A tryptophan in a loop near the end of the chain is the landmark of this site on a bacterial Smr domain-containing protein. Beside it lie an arginine-bearing loop and helical surface with both greasy and charged side chains. The binder is an antibody Fv.

Target: MKLKLNVYPMIPDMDEKLAEIIQKAVDNRAKIVEIAYGEAADNVKKRILNFLRKKDICKLYSRLEKTDKGWGRIYVHFRWED

Starting design: VH: EVQLVQSGAEVKKPGASVKVSCKASGYTFTGWALYWVRQAPGQGLEWIGEINPENGITNFNEKFKSRATLTVDTSTSTAYLELSSLRSEDTAVYYCARGVVGEYWGQGTLVTVSS VL: DIQMTQSPSSLSASVGDRVTITCKASQNIKIRVAWFQQKPGKAPKGLIRSASNRFSGVPSRFSGSGSGTDFTLTISSLQPEDFATYYCQQYPSNRVTFGQGTKVEIK

Predicted structure:
Amino acid sequence: MKLKLNVYPMIPDMDEKLAEIIQKAVDNRAKIVEIAYGEAADNVKKRILNFLRKKDICKLYSRLEKTDKGWGRIYVHFRWED
Amino acid sequence: EVQLVQSGAEVKKPGASVKVSCKASGYTFTGWALYWVRQAPGQGLEWIGEINPENGITNFNEKFKSRATLTVDTSTSTAYLELSSLRSEDTAVYYCARGVVGEYWGQGTLVTVSS
Amino acid sequence: DIQMTQSPSSLSASVGDRVTITCKASQNIKIRVAWFQQKPGKAPKGLIRSASNRFSGVPSRFSGSGSGTDFTLTISSLQPEDFATYYCQQYPSNRVTFGQGTKVEIK
């Protein structure tokens, strides 16, 4: 299962929505969450990364994949096997 | 506002089948997996399986895989558990729940299997 | 299959007591544990997910801890409404397993 959250250009309650999509991924055992920030300002990307790097959040996923060129996206990868 | 409403109690004979429904409301039905759990009288919780309503993909407890069928009707936001070849050991309350950690549960459906 | 061994199977306690319930997984499941409360004739109610994260509306007297194979649910000051059966649940793969349950009874 793959989940998506579009925060472009900036959404209200972003940290709450980020928490929701990560918990939804856990509840559904999703493999990937795509967080699209598009052409948003650099502070939006930083805010997403700061949220994902919190100790209680980073334990929930296995790795991050970032795209710095084109339409900005952060992929949160989960591993449910092994 | 999230609600899971299950069908009424059933009484079945050994060898029959039962189909339990779980009607969802208050959320986007296809956005969340549905889980089926049962509890025999005086016993603990036992996972039966799960279904992704978006694509119909299922996972089962191996114990039930040969006898259980999970389906959904997205037009009515309803999930179904069908259990065939019933035995007296299948007497239990059957629950549906939303998401693997079960934040929201149906009220349960008592299925009694007796001769 | 990953098994969850829950202990104790039952306990007697008084209002105000600190109650500790443990679950042990047969292999490393990281923090992929949830805890549930169930009262007689009712559906289970979620308390904690991901080992330590309370569901919305769950009182702060409920806390969870652990990582790997050993997990703990703690009720810091038992209230009259907390007499129930508690279950742990693991979900590290495409399977779900519950502990056997712990009945918390009034002393």
């Amino acid at each position: 299962m793959k989940l998506k959250l579009n925060v472009y250009p900036m959404i209200p309650d972003m940290d709450e929505k980020l928490a929701e999509i990560i918990q939804k991924a856990v509840d559904n055992r999703a493999k990937i969450v795509e967080i699209a920030y598009g052409e948003a300002a650099d502070n939006v990307k930083k805010r997403i990364l700061n949220f994902l790097r919190k100790k209680d959040i980073c334990k929930l996923y296995s790795r991050l994949e970032k795209t710095d060129k084109g339409w900005g996206r952060i992929y949160v990868h989960f591993r449910w096997e092994d | 506002e999230v609600q899971l409403v299950q069908s009424g109690a059933e009484v079945k004979k050994p060898g029959a089948s039962v189909k339990v429904s779980c009607k969802a409301s208050g959320y986007t039905f296809t956005g969340w997996a549905l889980y089926w759990v049962r509890q025999a009288p005086g016993q603990g919780l036992e996972w039966i399986g799960e279904i992704n309503p978006e694509n119909g993909i299922t996972n089962f407890n191996e114990k039930f895989k040969s006898r259980a069928t999970l389906t959904v009707d997205t037009s009515t936001s309803t999930a179904y558990l069908e259990l065939s070849s019933l035995r007296s050991e299948d007497t239990a309350v059957y629950y549906c729940a939303r998401g693997v950690v079960g934040e929201y549960w149906g009220q349960g459906t008592l299925v009694t299997v007796s001769s | 299959d990953i098994q969850m061994t829950q202990s104790p199977s039952s306990l007697s306690a008084s209002v105000g007591d600190r109650v500790t319930i443990t679950c042990k997984a047969s292999q490393n499941i990281k923090i992929r544990v949830a805890w549930f409360q169930q009262k007689p004739g009712k559906a289970p109610k979620g308390l904690i997910r991901s080992a330590s994260n309370r569901f919305s509306g769950v009182p702060s007297r409920f806390s969870g801890s652990g990582s790997g194979t050993d997990f703990t649910l703690t009720i810091s000051s038992l209230q009259p409404e907390d007499f129930a059966t508690y279950y742990c649940q693991q979900y590290p793969s495409n399977r779900v397993t519950f502990g056997q349950g712990t009945k918390v009874e009034i002393k």

Every structure and outcome here comes from computation, with no assay behind it. Numbering is sequential along each chain. Binder residues carry VH or VL, and unmarked residues belong to the target. Each mutant is built on the running best and compared with it.

Q: VL Asn94 in CDR-L3 only grazes Arg29 and Glu81. Can I order VL Asn94→Lys without worrying about losing binding?

A: Yes, binding is predicted to improve, and this becomes the running best. The lysine also brushes Asp82, which VL Ser93 now packs against. A positive charge probably suits this acidic tail, although no salt bridge appears.

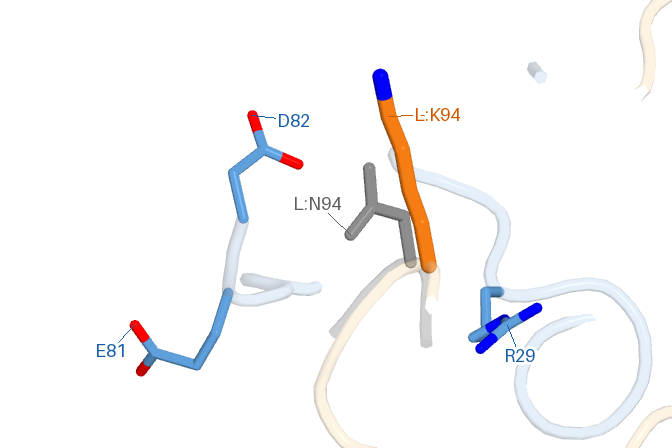
VL Asn94→Lys beside Arg29, Glu81 and Asp82, with the old side chain gray, the new one orange and target residues blue. Here and below, any dashes link polar atoms that lie close in one sampled model; a bond that most other predictions lack is treated as absent in the text.

Q: VL Arg32 in CDR-L1 hydrogen-bonds to the Arg79 backbone and rests on Trp80, while VL Pro92 pairs backbones with Glu81. Judge VL Arg32→Glu + VL Pro92→Phe: does binding drop?

A: Yes, predicted binding drops sharply. No reliable complex emerges, so causes are guesses: glutamate cannot donate arginine's hydrogen bond, and phenylalanine may crowd the loop.

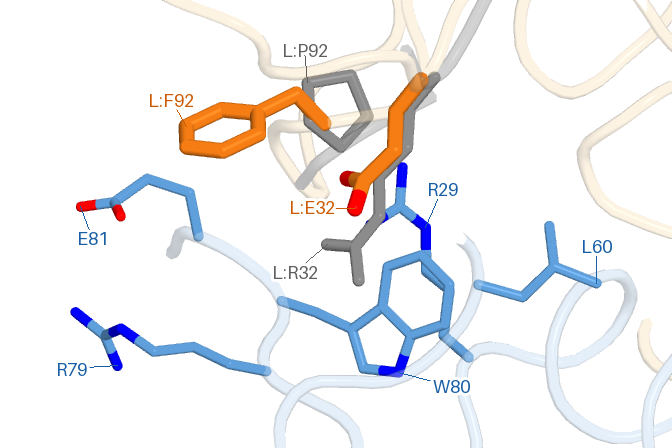
VL Arg32→Glu + VL Pro92→Phe with Arg29, Leu60, Arg79, Trp80 and Glu81.

Q: VL Lys94 skims Arg29, Glu81 and Asp82, and VL Val96 skims Arg29. Should VL Lys94→Asn + VL Val96→Glu be considered a gain-of-binding mutant?

A: No, it is predicted to lose binding, and its placement is uncertain. Undoing the helpful lysine plausibly contributes, but the glutamate's share is unknown.

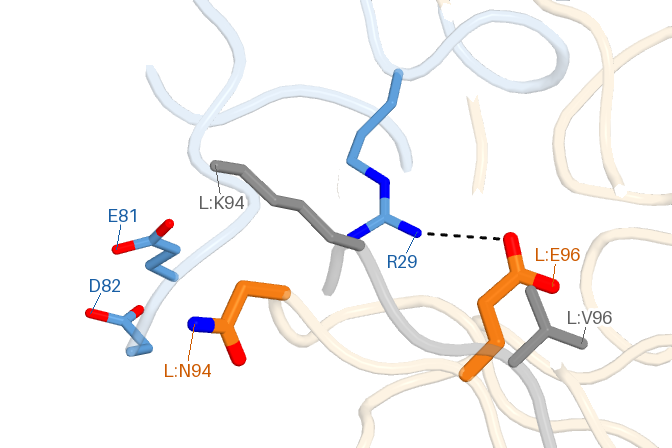
VL Lys94→Asn + VL Val96→Glu with Arg29, Glu81 and Asp82.

Q: VL Lys30 in CDR-L1 has no lasting target contact. Does VL Lys30→Asn improve, impair or maintain binding?

A: It likely maintains predicted binding. Asparagine makes no steady contact either, which fits the neutral result. The running best keeps lysine.

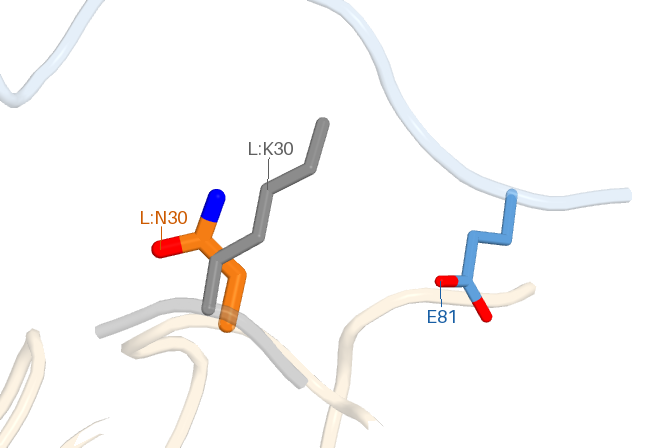
VL Lys30→Asn with Glu81.

Q: VL Ile31 leans on Lys59, and VL Tyr91 lightly meets Val26, Arg29 and Trp80. Does binding survive VL Ile31→Val + VL Tyr91→Glu intact?

A: No, it is predicted to weaken, with no dependable docking. A charge beside greasy Val26 and Trp80 may be costly, as may the shorter reach toward Lys59.

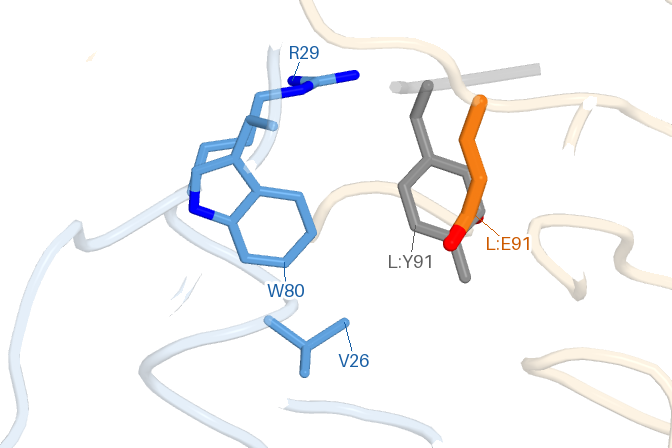
VL Tyr91→Glu with Val26, Arg29 and Trp80.

Q: VH Glu50 in CDR-H2 forms a salt bridge with Arg29, and VL Arg32 holds Arg79 and Trp80. Gain, loss or no change from VH Glu50→Arg + VL Arg32→Lys?

A: A large predicted loss, leaving the arrangement unresolved. Facing Arg29 with another arginine probably turns attraction into repulsion, though the lysine may also cost something.

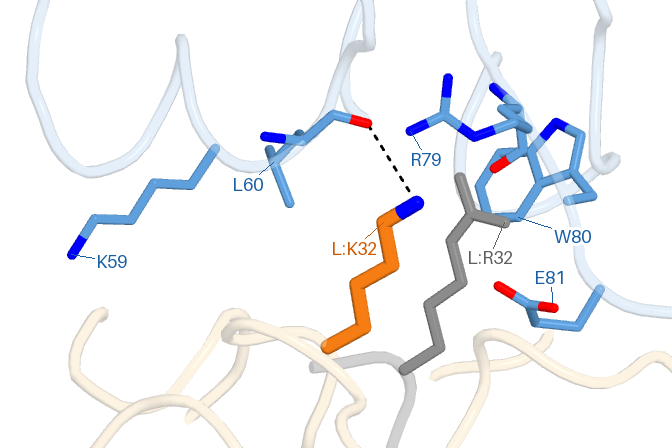
VL Arg32→Lys with Lys59, Leu60, Arg79, Trp80 and Glu81.

Q: VL Arg32 still touches Arg79 and Trp80, and VL Val96 sits at the edge of Arg29. Can I order VL Arg32→Phe + VL Val96→Ile without risking binding?

A: Yes, modelled binding improves, and both substitutions join the running best. Phenylalanine gives up the hydrogen bond but packs against Val26, Leu60 and Trp80, while isoleucine stays peripheral. VL Asn53 gains a hydrogen bond to Gln23, and VL Tyr91 a backbone one to Arg29. Covering the hydrophobic patch is the likeliest benefit, though this pair does not isolate it.

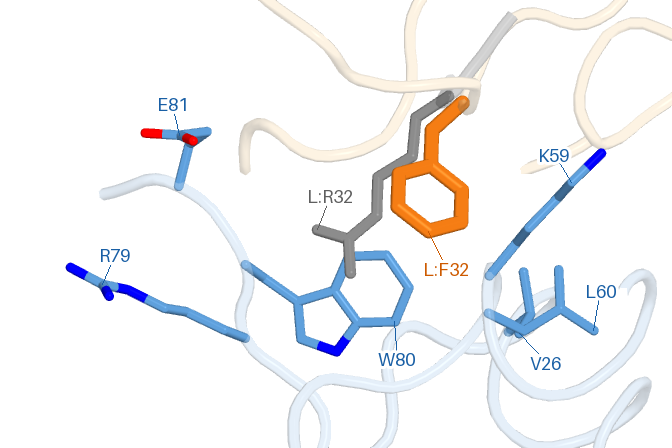
VL Arg32→Phe with Val26, Lys59, Leu60, Arg79, Trp80 and Glu81.

Q: VH Trp32 in CDR-H1 lies against Lys24 and Asn28, and VL Phe32 covers Val26, Leu60 and Trp80. Does binding drop with VH Trp32→Tyr + VL Phe32→Arg?

A: Yes, steeply, in the prediction. Tyrosine keeps only Lys24. Arginine retains Trp80 and hydrogen-bonds to the Leu60 and Arg79 backbones, but no longer packs on Val26 or Leu60. The new polar bonds apparently cannot repay the packing lost at the two positions.

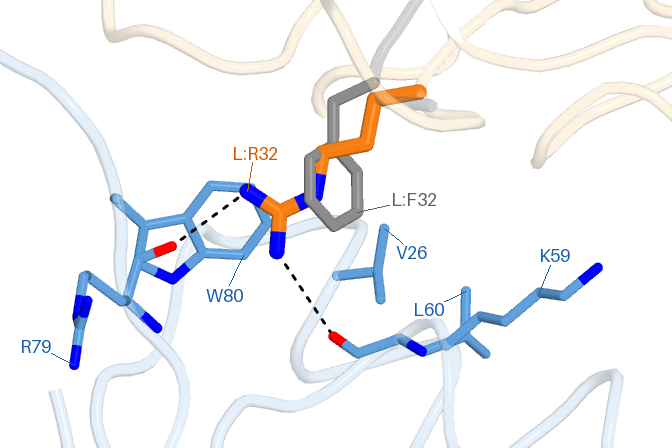
VL Phe32→Arg with Val26, Lys59, Leu60, Arg79 and Trp80.

Q: The framework residue VL Arg49 presses on Gln23 and forms a salt bridge with Asp27, while VL Lys94 borders the acidic tail. Is VL Arg49→Ile + VL Lys94→Ser a gain-of-binding mutant?

A: No, expected binding falls a long way, and no trustworthy pose remains. Both substitutions remove positive charge near target acids, a plausible shared cause.

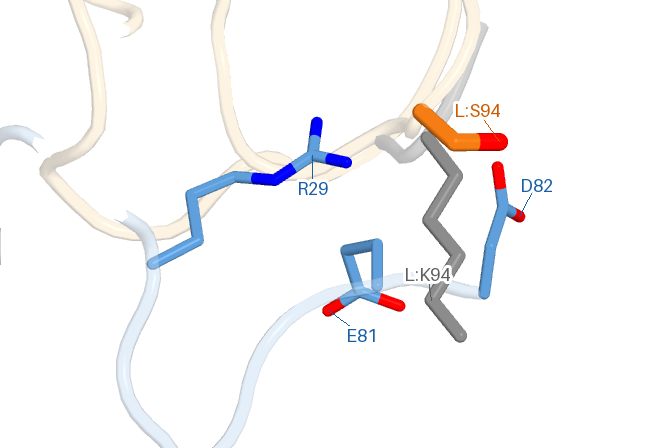
VL Lys94→Ser with Arg29, Glu81 and Asp82.

Q: VL Ser50 in CDR-L2 hardly reaches Gln23, Val26 and Leu60. VL Tyr91 packs against Val26 and makes a backbone hydrogen bond to Arg29. Does VL Ser50→Tyr + VL Tyr91→Gln improve, impair or maintain binding?

A: It likely impairs predicted binding severely. The new tyrosine meets Val26 and Leu60, but glutamine loses both the packing and the hydrogen bond. Perhaps the ring is needed in its original place, or perhaps the new one is too bulky.

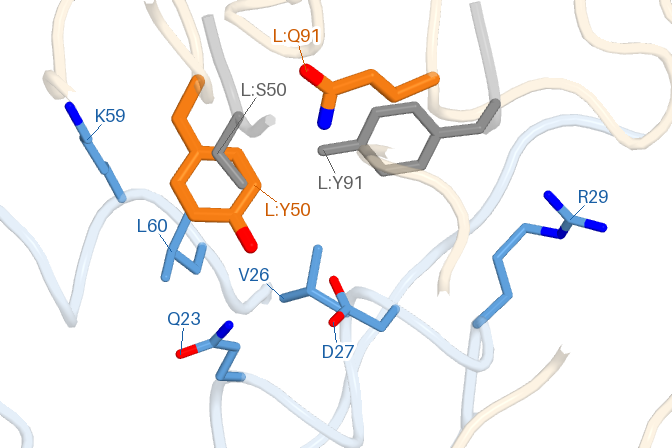
VL Ser50→Tyr + VL Tyr91→Gln with Gln23, Val26, Asp27, Arg29, Lys59 and Leu60.

Q: VH Ala33 in CDR-H1 hydrogen-bonds through its backbone to Asn28, and VL Ser52 in CDR-L2 has no steady partner. Does binding survive VH Ala33→Lys + VL Ser52→Asp intact?

A: Yes, and it is predicted to improve, so both are carried forward. Lysine keeps the original bond, adds one to the Asn28 backbone and packs against Met1. Aspartate forms a salt bridge with Lys59. Together these seem to outweigh placing the lysine near positive Arg29.

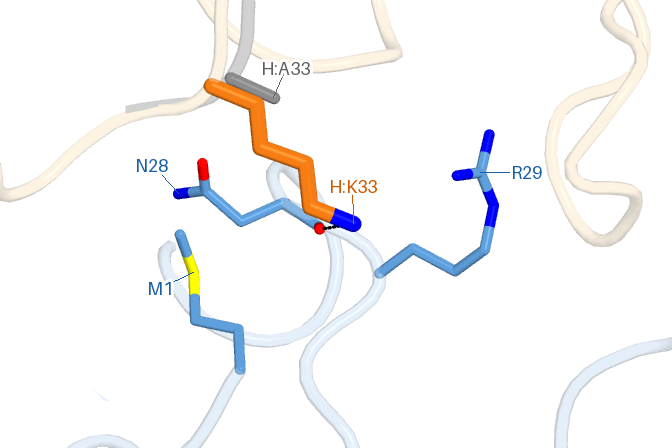
VH Ala33→Lys with Met1, Asn28 and Arg29.

Q: VL Asp52 pairs with Lys59, and the VL Ser93 backbone bonds to Arg29. Gain, loss or no change from VL Asp52→Thr + VL Ser93→Gly?

A: A predicted loss. Glycine preserves the backbone bond, but threonine loses touch with the target. The missing salt bridge is the visible suspect, though glycine may also loosen the loop.

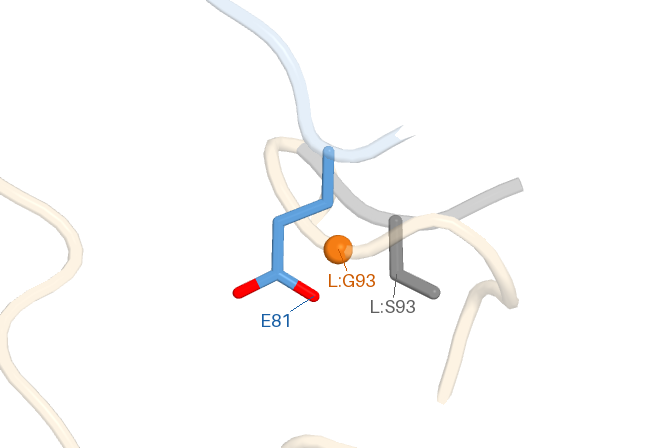
VL Ser93→Gly with Glu81.

Q: VH Trp32 now spans Lys24, Asp27 and Asn28, and VL Phe32 contacts Val26 and Trp80. Can I safely order VH Trp32→Tyr + VL Phe32→Tyr?

A: No, predicted binding drops heavily. The VH tyrosine loses Asp27, as does the packing of VH Val100. The VL tyrosine keeps its contacts and adds a hydrogen bond to the Leu60 backbone. Both mutants with VH Trp32→Tyr fare much worse, which suggests the larger ring matters, but neither tests it alone.

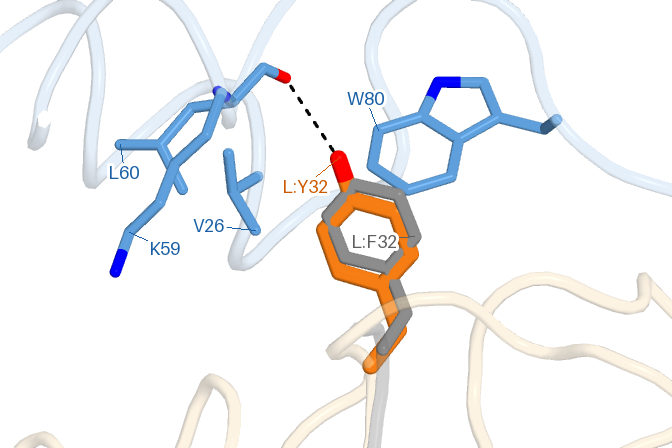
VL Phe32→Tyr with Val26, Lys59, Leu60 and Trp80.

Q: With VL Phe32 still against Val26 and Trp80, judge VL Phe32→Ile alone: does binding drop?

A: Yes, computed binding drops. Isoleucine keeps Trp80 but misses Val26, and the VL Asp52 salt bridge to Lys59 disappears. Being hydrophobic seems insufficient here without the ring's reach.

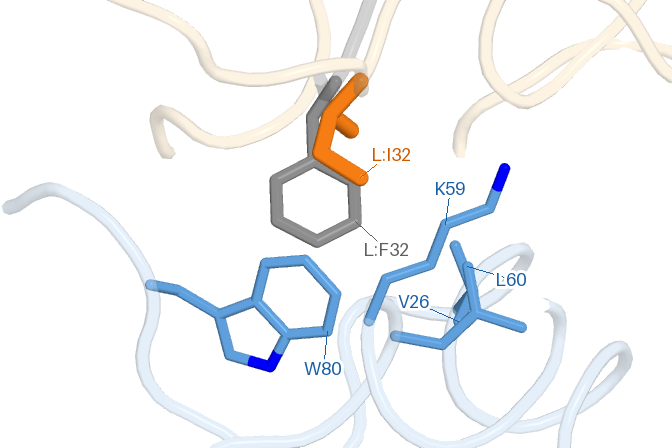
VL Phe32→Ile with Val26, Lys59, Leu60 and Trp80.

Q: VH Lys33 engages Met1 and Asn28 close to Arg29, which VL Ile96 just brushes. Should VH Lys33→Asp + VL Ile96→Val count as a gain-of-binding mutant?

A: No, it loses much of its predicted binding. Aspartate keeps only its backbone bond to Asn28, and valine remains marginal. Lysine's length and hydrogen bonding probably matter more than relieving repulsion with Arg29.

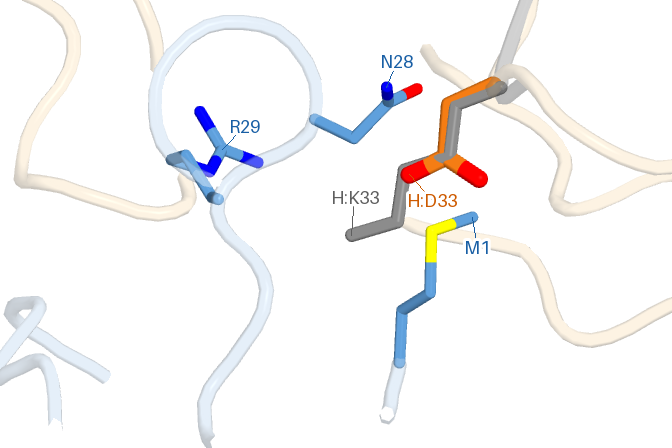
VH Lys33→Asp with Met1, Asn28 and Arg29.

Q: VL Ser50 lightly touches Gln23, Val26 and Leu60, while VL Pro92 packs against Glu81 and pairs with its backbone. Does VL Ser50→Asn + VL Pro92→Asn improve, impair or maintain binding?

A: It likely improves predicted binding, and both are kept. VL Asn50 hydrogen-bonds to Gln23 and packs against Leu60. VL Asn92 retains the Glu81 pairing and adds a backbone bond to Arg29, while VL Lys30 now bonds to the Arg79 backbone. These additions apparently outweigh losing the VH Glu50 salt bridge to Arg29.

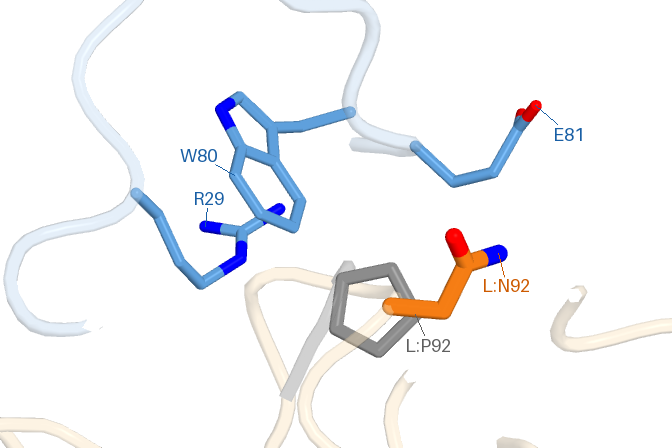
VL Pro92→Asn with Arg29, Trp80 and Glu81.

This last mutant is the overall best, predicted to bind far better than the start through a confidently modelled interface. It carries VH Ala33→Lys + VL Arg32→Phe + VL Ser50→Asn + VL Ser52→Asp + VL Pro92→Asn + VL Asn94→Lys + VL Val96→Ile.

Final design: VH: EVQLVQSGAEVKKPGASVKVSCKASGYTFTGWKLYWVRQAPGQGLEWIGEINPENGITNFNEKFKSRATLTVDTSTSTAYLELSSLRSEDTAVYYCARGVVGEYWGQGTLVTVSS VL: DIQMTQSPSSLSASVGDRVTITCKASQNIKIFVAWFQQKPGKAPKGLIRNADNRFSGVPSRFSGSGSGTDFTLTISSLQPEDFATYYCQQYNSKRITFGQGTKVEIK

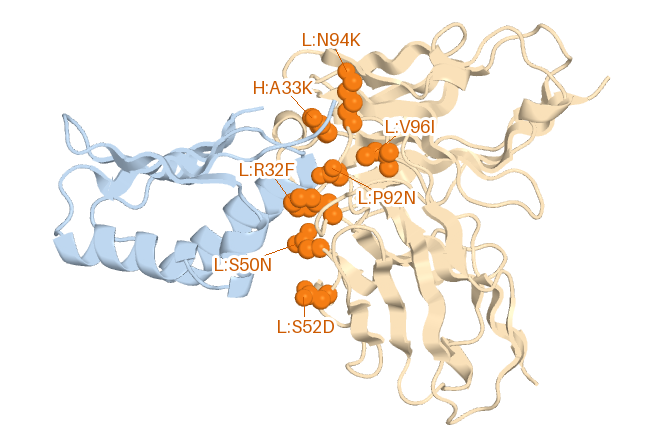
The whole final complex, with the target pale blue, the binder pale orange and side chains that differ from the start as orange spheres.

The predictions favor aromatic cover for the target's Val26, Leu60 and Trp80, supplied by VL Phe32 with VL Tyr91 alongside, and the broad ring of VH Trp32 against Lys24 and Asp27. Around that core they favor lysine at VL 94 near Glu81 and Asp82, aspartate at VL 52 facing Lys59, and a long hydrogen-bond donor at VH 33 reaching Met1 and Asn28. Asparagines at VL 50 and VL 92 suit Gln23 and the Arg29 and Glu81 loops.

They disfavor isoleucine at VL 32. With less certainty, because the substitutions come in pairs, they also disfavor shrinking VH Trp32, trading VL Tyr91 for a polar or acidic residue, removing VL Arg49, and confronting Arg29 with arginine at VH 50.